# Designing a minibinder for a Chloroflexota nucleotidyltransferase

The binder covers a patch of helix, strand and loop where aromatic side chains lie beside charged ones. This surface belongs to a predicted nucleotidyltransferase from Chloroflexota, possibly one domain of a larger protein. All structures and binding outcomes here are computed, and none has been measured.

Target: MPTARELGPEGWKPYLEAARRRPRPTVAIDLEERARLLDRAREAARALKAQFGARRVWLFGSLAHAAWFDPDSDVDLAVEGLPPQDFWKAWSAVEDIIRERPVDLIDWDMASDSLRQAIEEFGIEL

Starting binder, 79 residues: QFTKEEYNFMREVFRRLLKRLREETGLPNFGFRDLKKYPPDRDEIFEELMDEVAEEFPNIDDEFVEAVRQFYEDILASQ

The predicted pose of the binder on its target:
Amino acid sequence: MPTARELGPEGWKPYLEAARRRPRPTVAIDLEERARLLDRAREAARALKAQFGARRVWLFGSLAHAAWFDPDSDVDLAVEGLPPQDFWKAWSAVEDIIRERPVDLIDWDMASDSLRQAIEEFGIEL
Amino acid sequence: QFTKEEYNFMREVFRRLLKRLREETGLPNFGFRDLKKYPPDRDEIFEELMDEVAEEFPNIDDEFVEAVRQFYEDILASQ
């Protein structure tokens, strides 16, 4: 099975269509929870920029698209301009801000070309 | 500086460690800041995950594996 890294923008379409077919329990609660997590992600982006000198931060993955969001979604963030030696401290700081869900922080420059393209097309710059 | 493979190795080790410890402790917000106080078998779990991830990254040399171990110890010491 291809990984998310190996999928281009066209490879993501079947996953979007499958997500649209899934039954949705408790939609209003999911929308408010997603909104809360988005606010946390924006707060984390500000901290990455202010405390660690990050240039750009993106939210990607299931939280970035309401149709993909579910109660178990991780928070997936990509960061550009973070010194490599500070990456792990930055990940820890983001987890102190986004305490509700696991956070997956990636370095933009270390991501595959296909993942960067997917983030540019489907992600949210924070 | 880190190669892409070195970066991905280290990231995967810590991602799996935190996920495993969240499951074992029942604390869904378990993070790096909690490592020192939970659980008594965390070091064994860390070493198991290092071995598992190393099988997926066969080009990572032992010097870098030791560097990741040192970084893990530094995280614990900073608590």

Each candidate changes the binder and is compared with the parent sequence, the best design so far.

## The first helix and the target's strand

Binder Lys4 rests against target Met110, while binder Arg11 lies on target Trp91 and Ile106 and forms a salt bridge with Asp104. How should K4N with R11N rank? Below the parent in predicted binding. No reliable complex emerges, perhaps because asparagine lacks the reach and charge for those contacts.

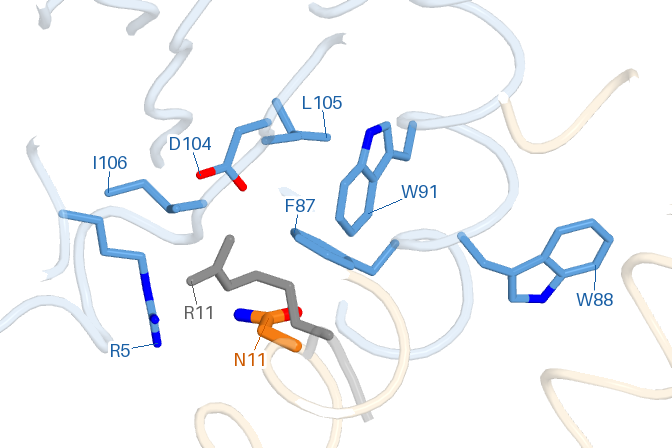
R11N near target Trp91, Asp104 and Ile106, with the old side chain gray, the new one orange and target residues blue. The close-ups each come from a single predicted structure, whose polar contacts are dashed; a bond that most other predictions lack is treated as absent in the text.

Binder Tyr7 meets target Phe87, Asp107 and Met110 and hydrogen-bonds to Asp107's backbone. Arg15 touches target Trp91, Gly31 grazes target Glu95, and Pro28 has no steady partner. Does Y7R with R15V, P28E and G31K gain or lose affinity? It is predicted to lose. Its placement becomes uncertain, possibly for want of the tyrosine ring.

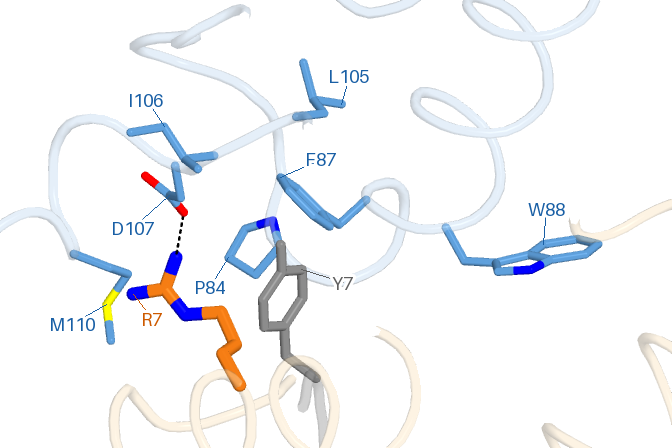
Y7R near target Phe87, Asp107 and Met110.

Y7K with R11V replaces both the binder's ring beside target Phe87 and its bridge to target Asp104. Is this a better binder? No, a poorer one by prediction. It finds no convincing position, plausibly because lysine cannot mimic a flat ring and valine cannot hydrogen-bond through its side chain.

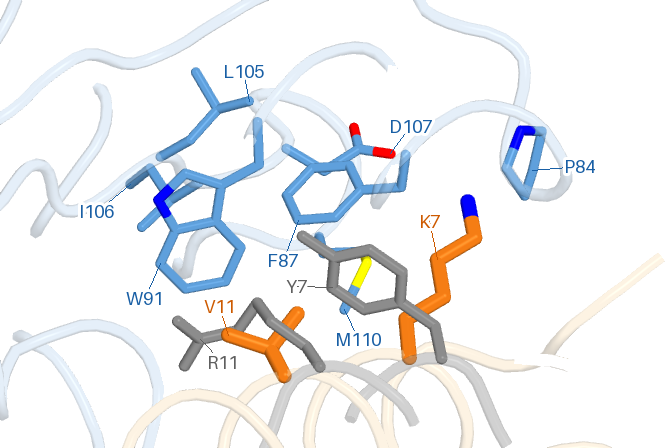
Y7K and R11V near target Phe87, Trp91 and Asp107.

R11I removes the same bridge, and F71R replaces a binder ring lying against target Trp88. How does affinity change? The model suggests it falls. Docking is unreliable, and either a lost polar partner or a new charge beside the tryptophan could be responsible.

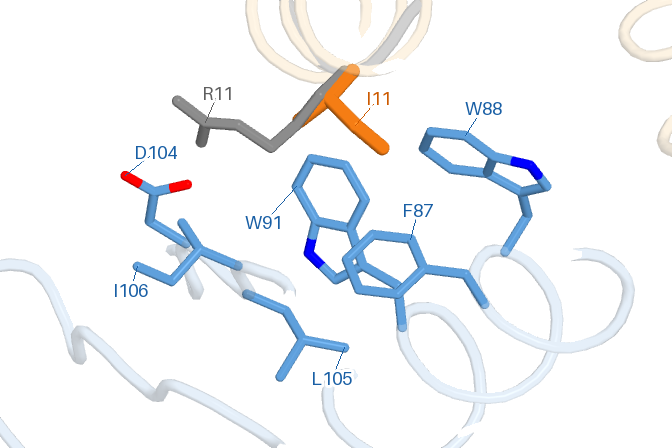
R11I overlaid on the parent's pose near target Trp91, Asp104 and Ile106.

R11H also replaces the arginine facing target Asp104, while E12G changes a residue with no steady contact. Tighter or looser binding? Tighter, as modelled, and this becomes the parent sequence. Binder His11 still touches target Trp91 and Ile106 and hydrogen-bonds to Asp104 and the backbone of Leu105. Gly12 remains unengaged. A polar ring seems suited to this border between aromatic and polar groups, though its effect is not isolated.

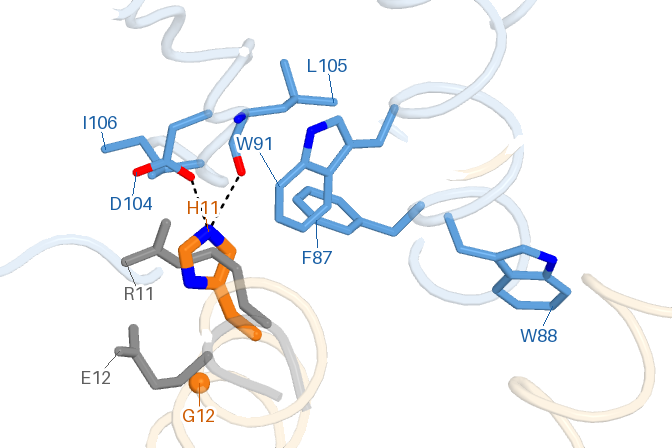
R11H and E12G near target Trp91, Asp104, Leu105 and Ile106.

Y7L replaces the tyrosine bonded to target Asp107, and L18I alters a residue brushing target Trp91 and Glu95. Does the binder attach better? No, less well in the prediction. Its pose is unresolved, suggesting that hydrophobicity alone may not replace tyrosine's ring and hydroxyl.

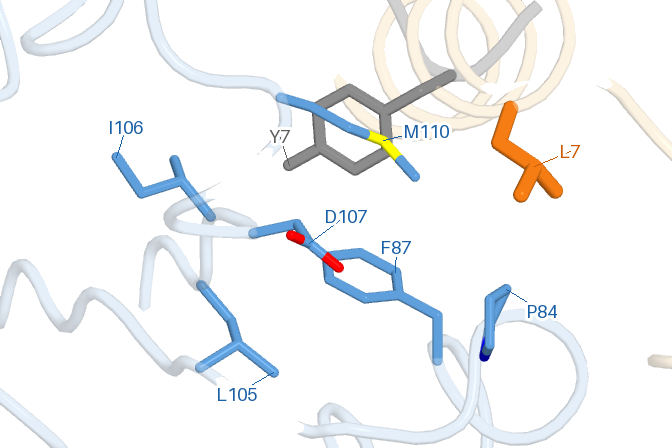
Y7L near target Phe87, Asp107 and Met110.

## Around the target's tryptophans

Binder Phe14 only grazes target Trp91, and binder Ala67 has no steady contact. Where should F14A with A67W rank? Far above the parent in predicted binding, and both changes carry forward. Ala14 nestles against target Trp88 and Trp91, while Trp67 covers Pro84 and Gln85. Binder Met10 gains target Phe87, and binder Val13 and Phe32 gain Trp88, although the Lys4 contact and binder Arg22's bridge to target Glu95 lapse. Alanine may make room for the target's rings while tryptophan extends the interface; neither change is tested alone.

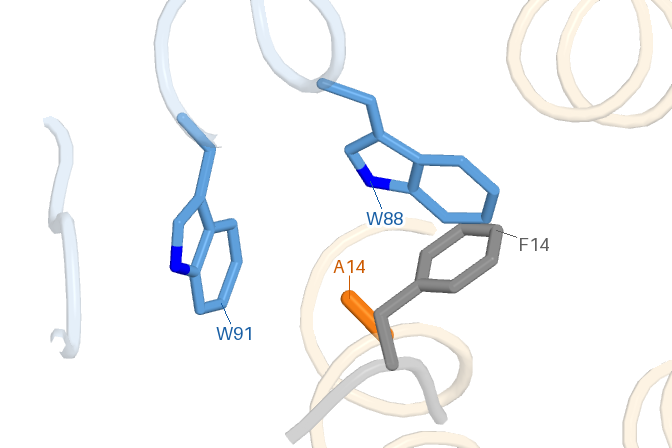
F14A near target Trp88 and Trp91.

Binder Val13 and Phe71 touch target Trp88, with Phe71 also meeting Gln85. Binder Pro28 and Asp74 skim target Pro102 and Lys89, respectively. Does V13T with P28K, F71Q and D74E gain or lose affinity? Neither: predicted affinity is about unchanged, so the parent stays. Thr13 and Gln71 retain target Trp88, Gln71 and Glu74 bond to target Lys89, and Lys28 pairs with target Asp72. The new polar bonds may merely repay the cost of displacing water.

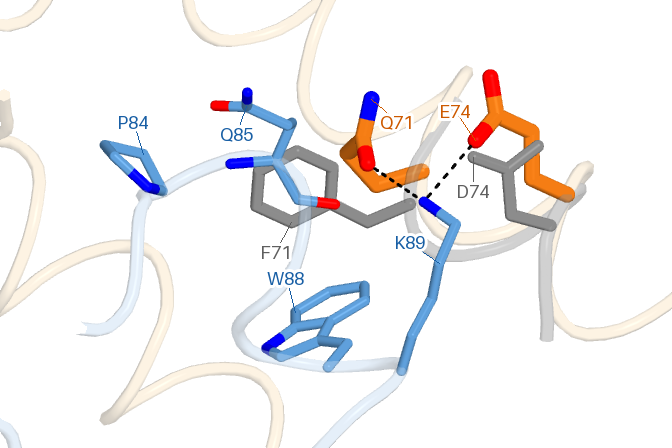
F71Q and D74E near target Gln85, Trp88 and Lys89.

Binder Asn29 hydrogen-bonds to target Glu100's backbone and touches Arg101, while binder Phe32 sits against target Trp88, Trp91 and Ser92. Would N29L with F32W make a better binder? No, the prediction is poorer. Leu29 spreads over target Glu100 to Pro102, and Trp32 adds packing against Glu95. However, the Asn29 bond disappears, as does one from binder Arg33's backbone to target Glu95. Extra bulk may disturb the loop's fit.

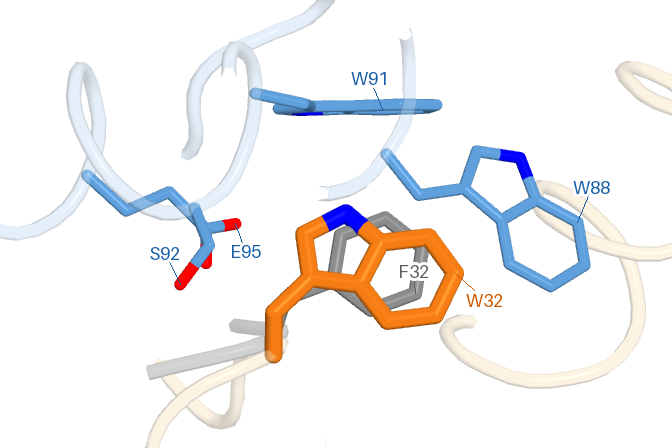
F32W near target Trp88, Trp91, Ser92 and Glu95.

Binder Gly31 just reaches target Glu95, and Gln79 has no steady partner. What do G31A and Q79M do to affinity? They lower it sharply in the model. Ala31 settles against Glu95 and Met79 stays unengaged, while binder Arg33 loosens its hold on Glu95 and binder Met10 leaves target Phe87. These shifts do not clearly explain so large a drop.

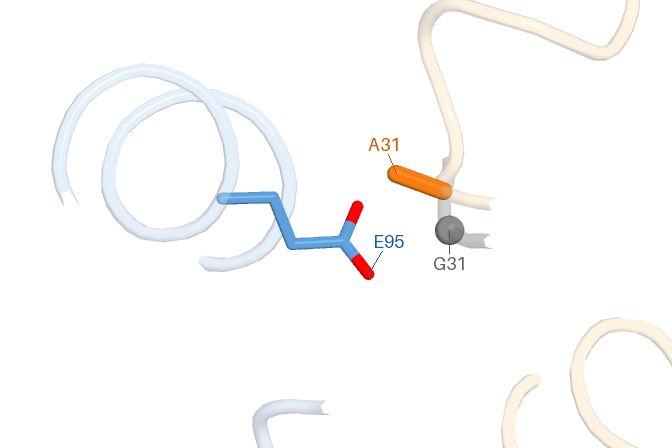
G31A beside target Glu95.

Binder Arg22 and Tyr72 lightly touch target Pro102 and Trp88, respectively. Tighter or looser after R22L with Y72M? Much looser, by computation. No dependable pose remains. Such faint contacts cannot explain this, though either residue might support the binder's fold.

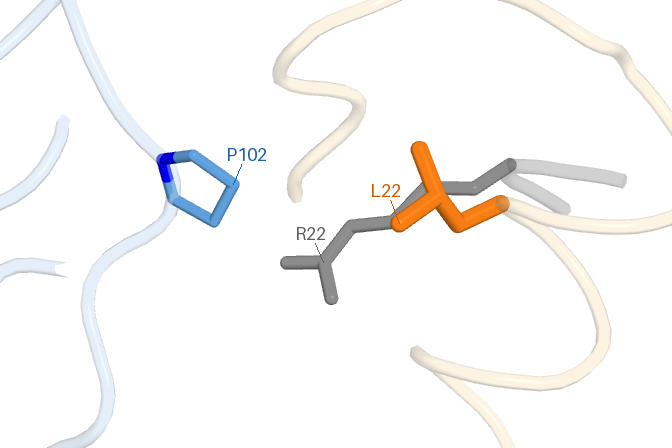
R22L near target Pro102.

Binder Leu18 leans on target Trp91, and binder Phe46 on target Trp88. Does L18F with F46Q attach better? No, it is expected to attach far less well. Neither replacement keeps a steady contact, and binder Val13 and Phe32 also lose Trp88. A larger residue at 18 and a polar one at 46 probably deform the hydrophobic surface receiving the tryptophans.

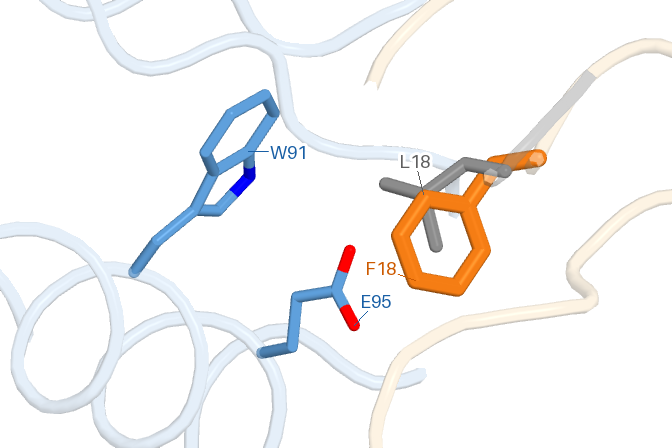
L18F near target Trp91 and Glu95.

Binder Phe2 covers target Pro84 and Phe87, Phe32 meets both target tryptophans, Phe71 touches target Gln85 and Trp88, and Asp74 brushes target Lys89. How should F2D with F32I, F71L and D74S rank? Level with the parent in predicted binding, and it is not adopted. Asp2 disengages and Ser74 stays marginal, but Ile32 and Leu71 preserve their predecessors' contacts. Those positions apparently do not require aromatic rings.

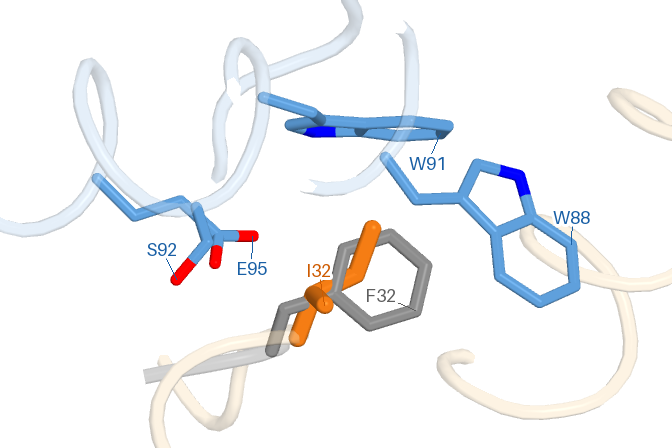
F32I near target Trp88, Trp91, Ser92 and Glu95.

Binder Gln1 skims target Pro84, Asp109 and Met110, while Met10 lies against target Phe87 and Trp88. Is affinity gained or lost with Q1K and M10V? Neither, by this estimate, and the parent stands. Lys1 remains peripheral. Val10 keeps both rings and adds a backbone hydrogen bond to Trp88, so a shorter hydrophobic side chain seems sufficient.

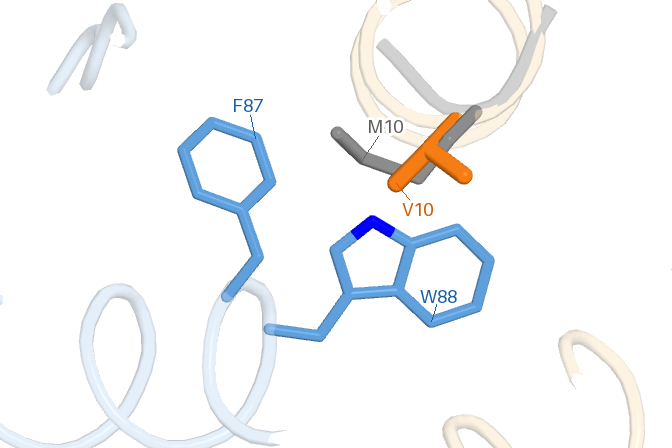
M10V near target Phe87 and Trp88.

Binder Phe46 and Val68 both press against target Trp88. Is the F46H and V68F version a better binder? No, it is predicted to be much poorer. Phe68 still touches Trp88, but His46 does not, and binder Met10 and Val13 lose it too. Added polarity at 46 or crowding at 68 may spoil the pocket.

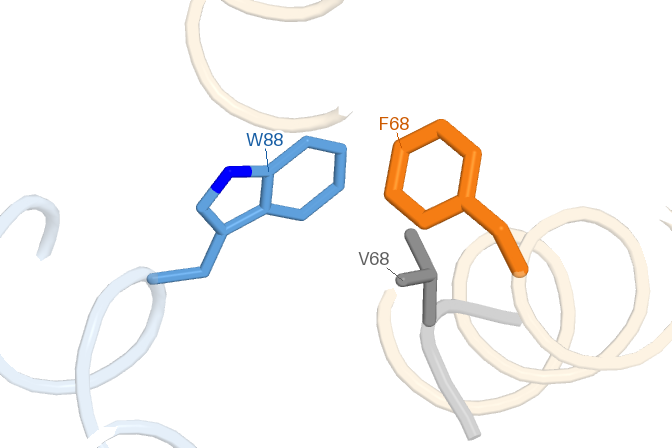
V68F beside target Trp88.

## The amino-terminal end and the binder's loop

Binder Lys4 grazes target Asp109 to Ala111, and Tyr7 bonds to target Asp107. Phe32 and Ile75 flank target Trp88, with Ile75 also touching Lys89. How do K4F, Y7S, F32Y and I75M change affinity? They are expected to lower it greatly. The complex cannot be placed with confidence. Losing Tyr7 again is a plausible cause, although the other changes may contribute.

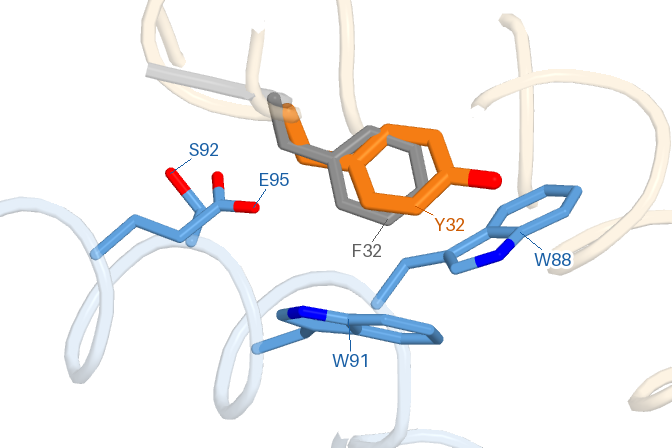
F32Y near target Trp88, Trp91, Ser92 and Glu95.

Binder Asn29 and Arg33 hydrogen-bond to the target's backbone at Glu100 and Glu95, respectively, while binder Arg15 and Asp74 brush target Trp91 and Lys89. Tighter or looser with R15W, N29W, R33Y and D74E? Far looser, as modelled. Trp15 meets target Trp91 and Asp104, Trp29 meets Arg99 and Glu100, Tyr33 meets Asp96 and Arg99, and Glu74 has no steady partner. Aromatic packing seems a poor substitute for the loop's lost hydrogen bonds.

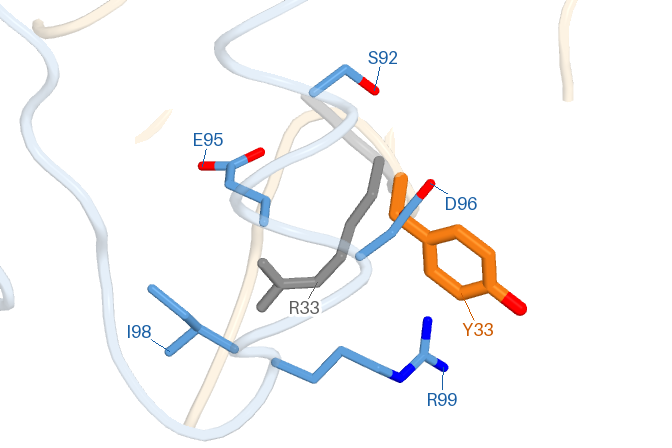
R33Y near target Glu95, Asp96 and Arg99.

Binder Phe2 covers target Pro84 and Phe87, Lys4 skims target Asp109 to Ala111, Gly31 grazes target Glu95, and Arg42 has no steady partner. Does the binder attach better after F2I, K4R, G31A and R42S? Yes, according to the prediction, and all are kept. Ile2 retains Pro84, Ala31 touches Glu95, and Ser42 stays unengaged. Arg4 lies along target Met110 and hydrogen-bonds to its backbone, despite the like charge of nearby Arg116. Binder Arg22 and Arg33 regain salt bridges to target Glu95 and Asp96. These bonds may account for the gain. G31A also accompanied a large drop, so its own effect remains unclear.

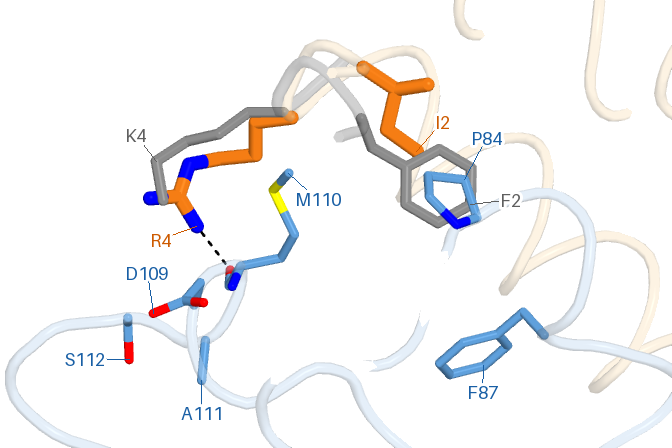
K4R and F2I near target Pro84, Phe87 and Met110.

## What the target's surface asks for

This last candidate is the best overall, with a confident modelled interface and far better predicted binding than the start. It carries F2I, K4R, R11H, E12G, F14A, G31A, R42S and A67W.

Final binder: QITREEYNFMHGVARRLLKRLREETGLPNFAFRDLKKYPPDSDEIFEELMDEVAEEFPNIDDEFVEWVRQFYEDILASQ

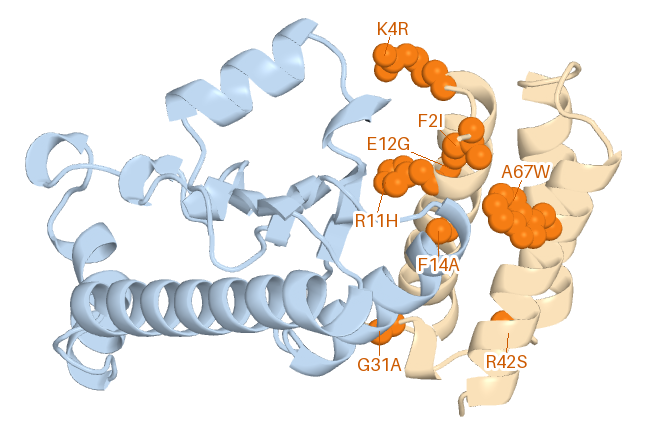
The final complex, with the target pale blue, the binder pale orange and side chains that differ from the start as orange spheres.

Because every candidate combines changes, preferences at single positions are inferences. The predictions favor a hydrophobic cradle for target Trp88 and Trp91, with a small residue at binder position 14, leucine at 18, phenylalanine at 46 and valine at 68. Binder positions 10, 32 and 71 tolerate smaller hydrophobic residues, while tryptophan at 67 extends coverage to target Pro84 and Gln85.

Around that center, they favor side chains that both pack and hydrogen-bond: binder Tyr7 at target Asp107, His11 at Asp104 and Leu105, and Arg4 at Met110. Binder Arg22, Asn29 and Arg33 suit the polar edge from target Glu95 to Pro102. The predictions argue against replacing Tyr7, putting aliphatic residues at 11 or polar ones at 46, crowding the cradle, and trading the loop's hydrogen bonds for bulk.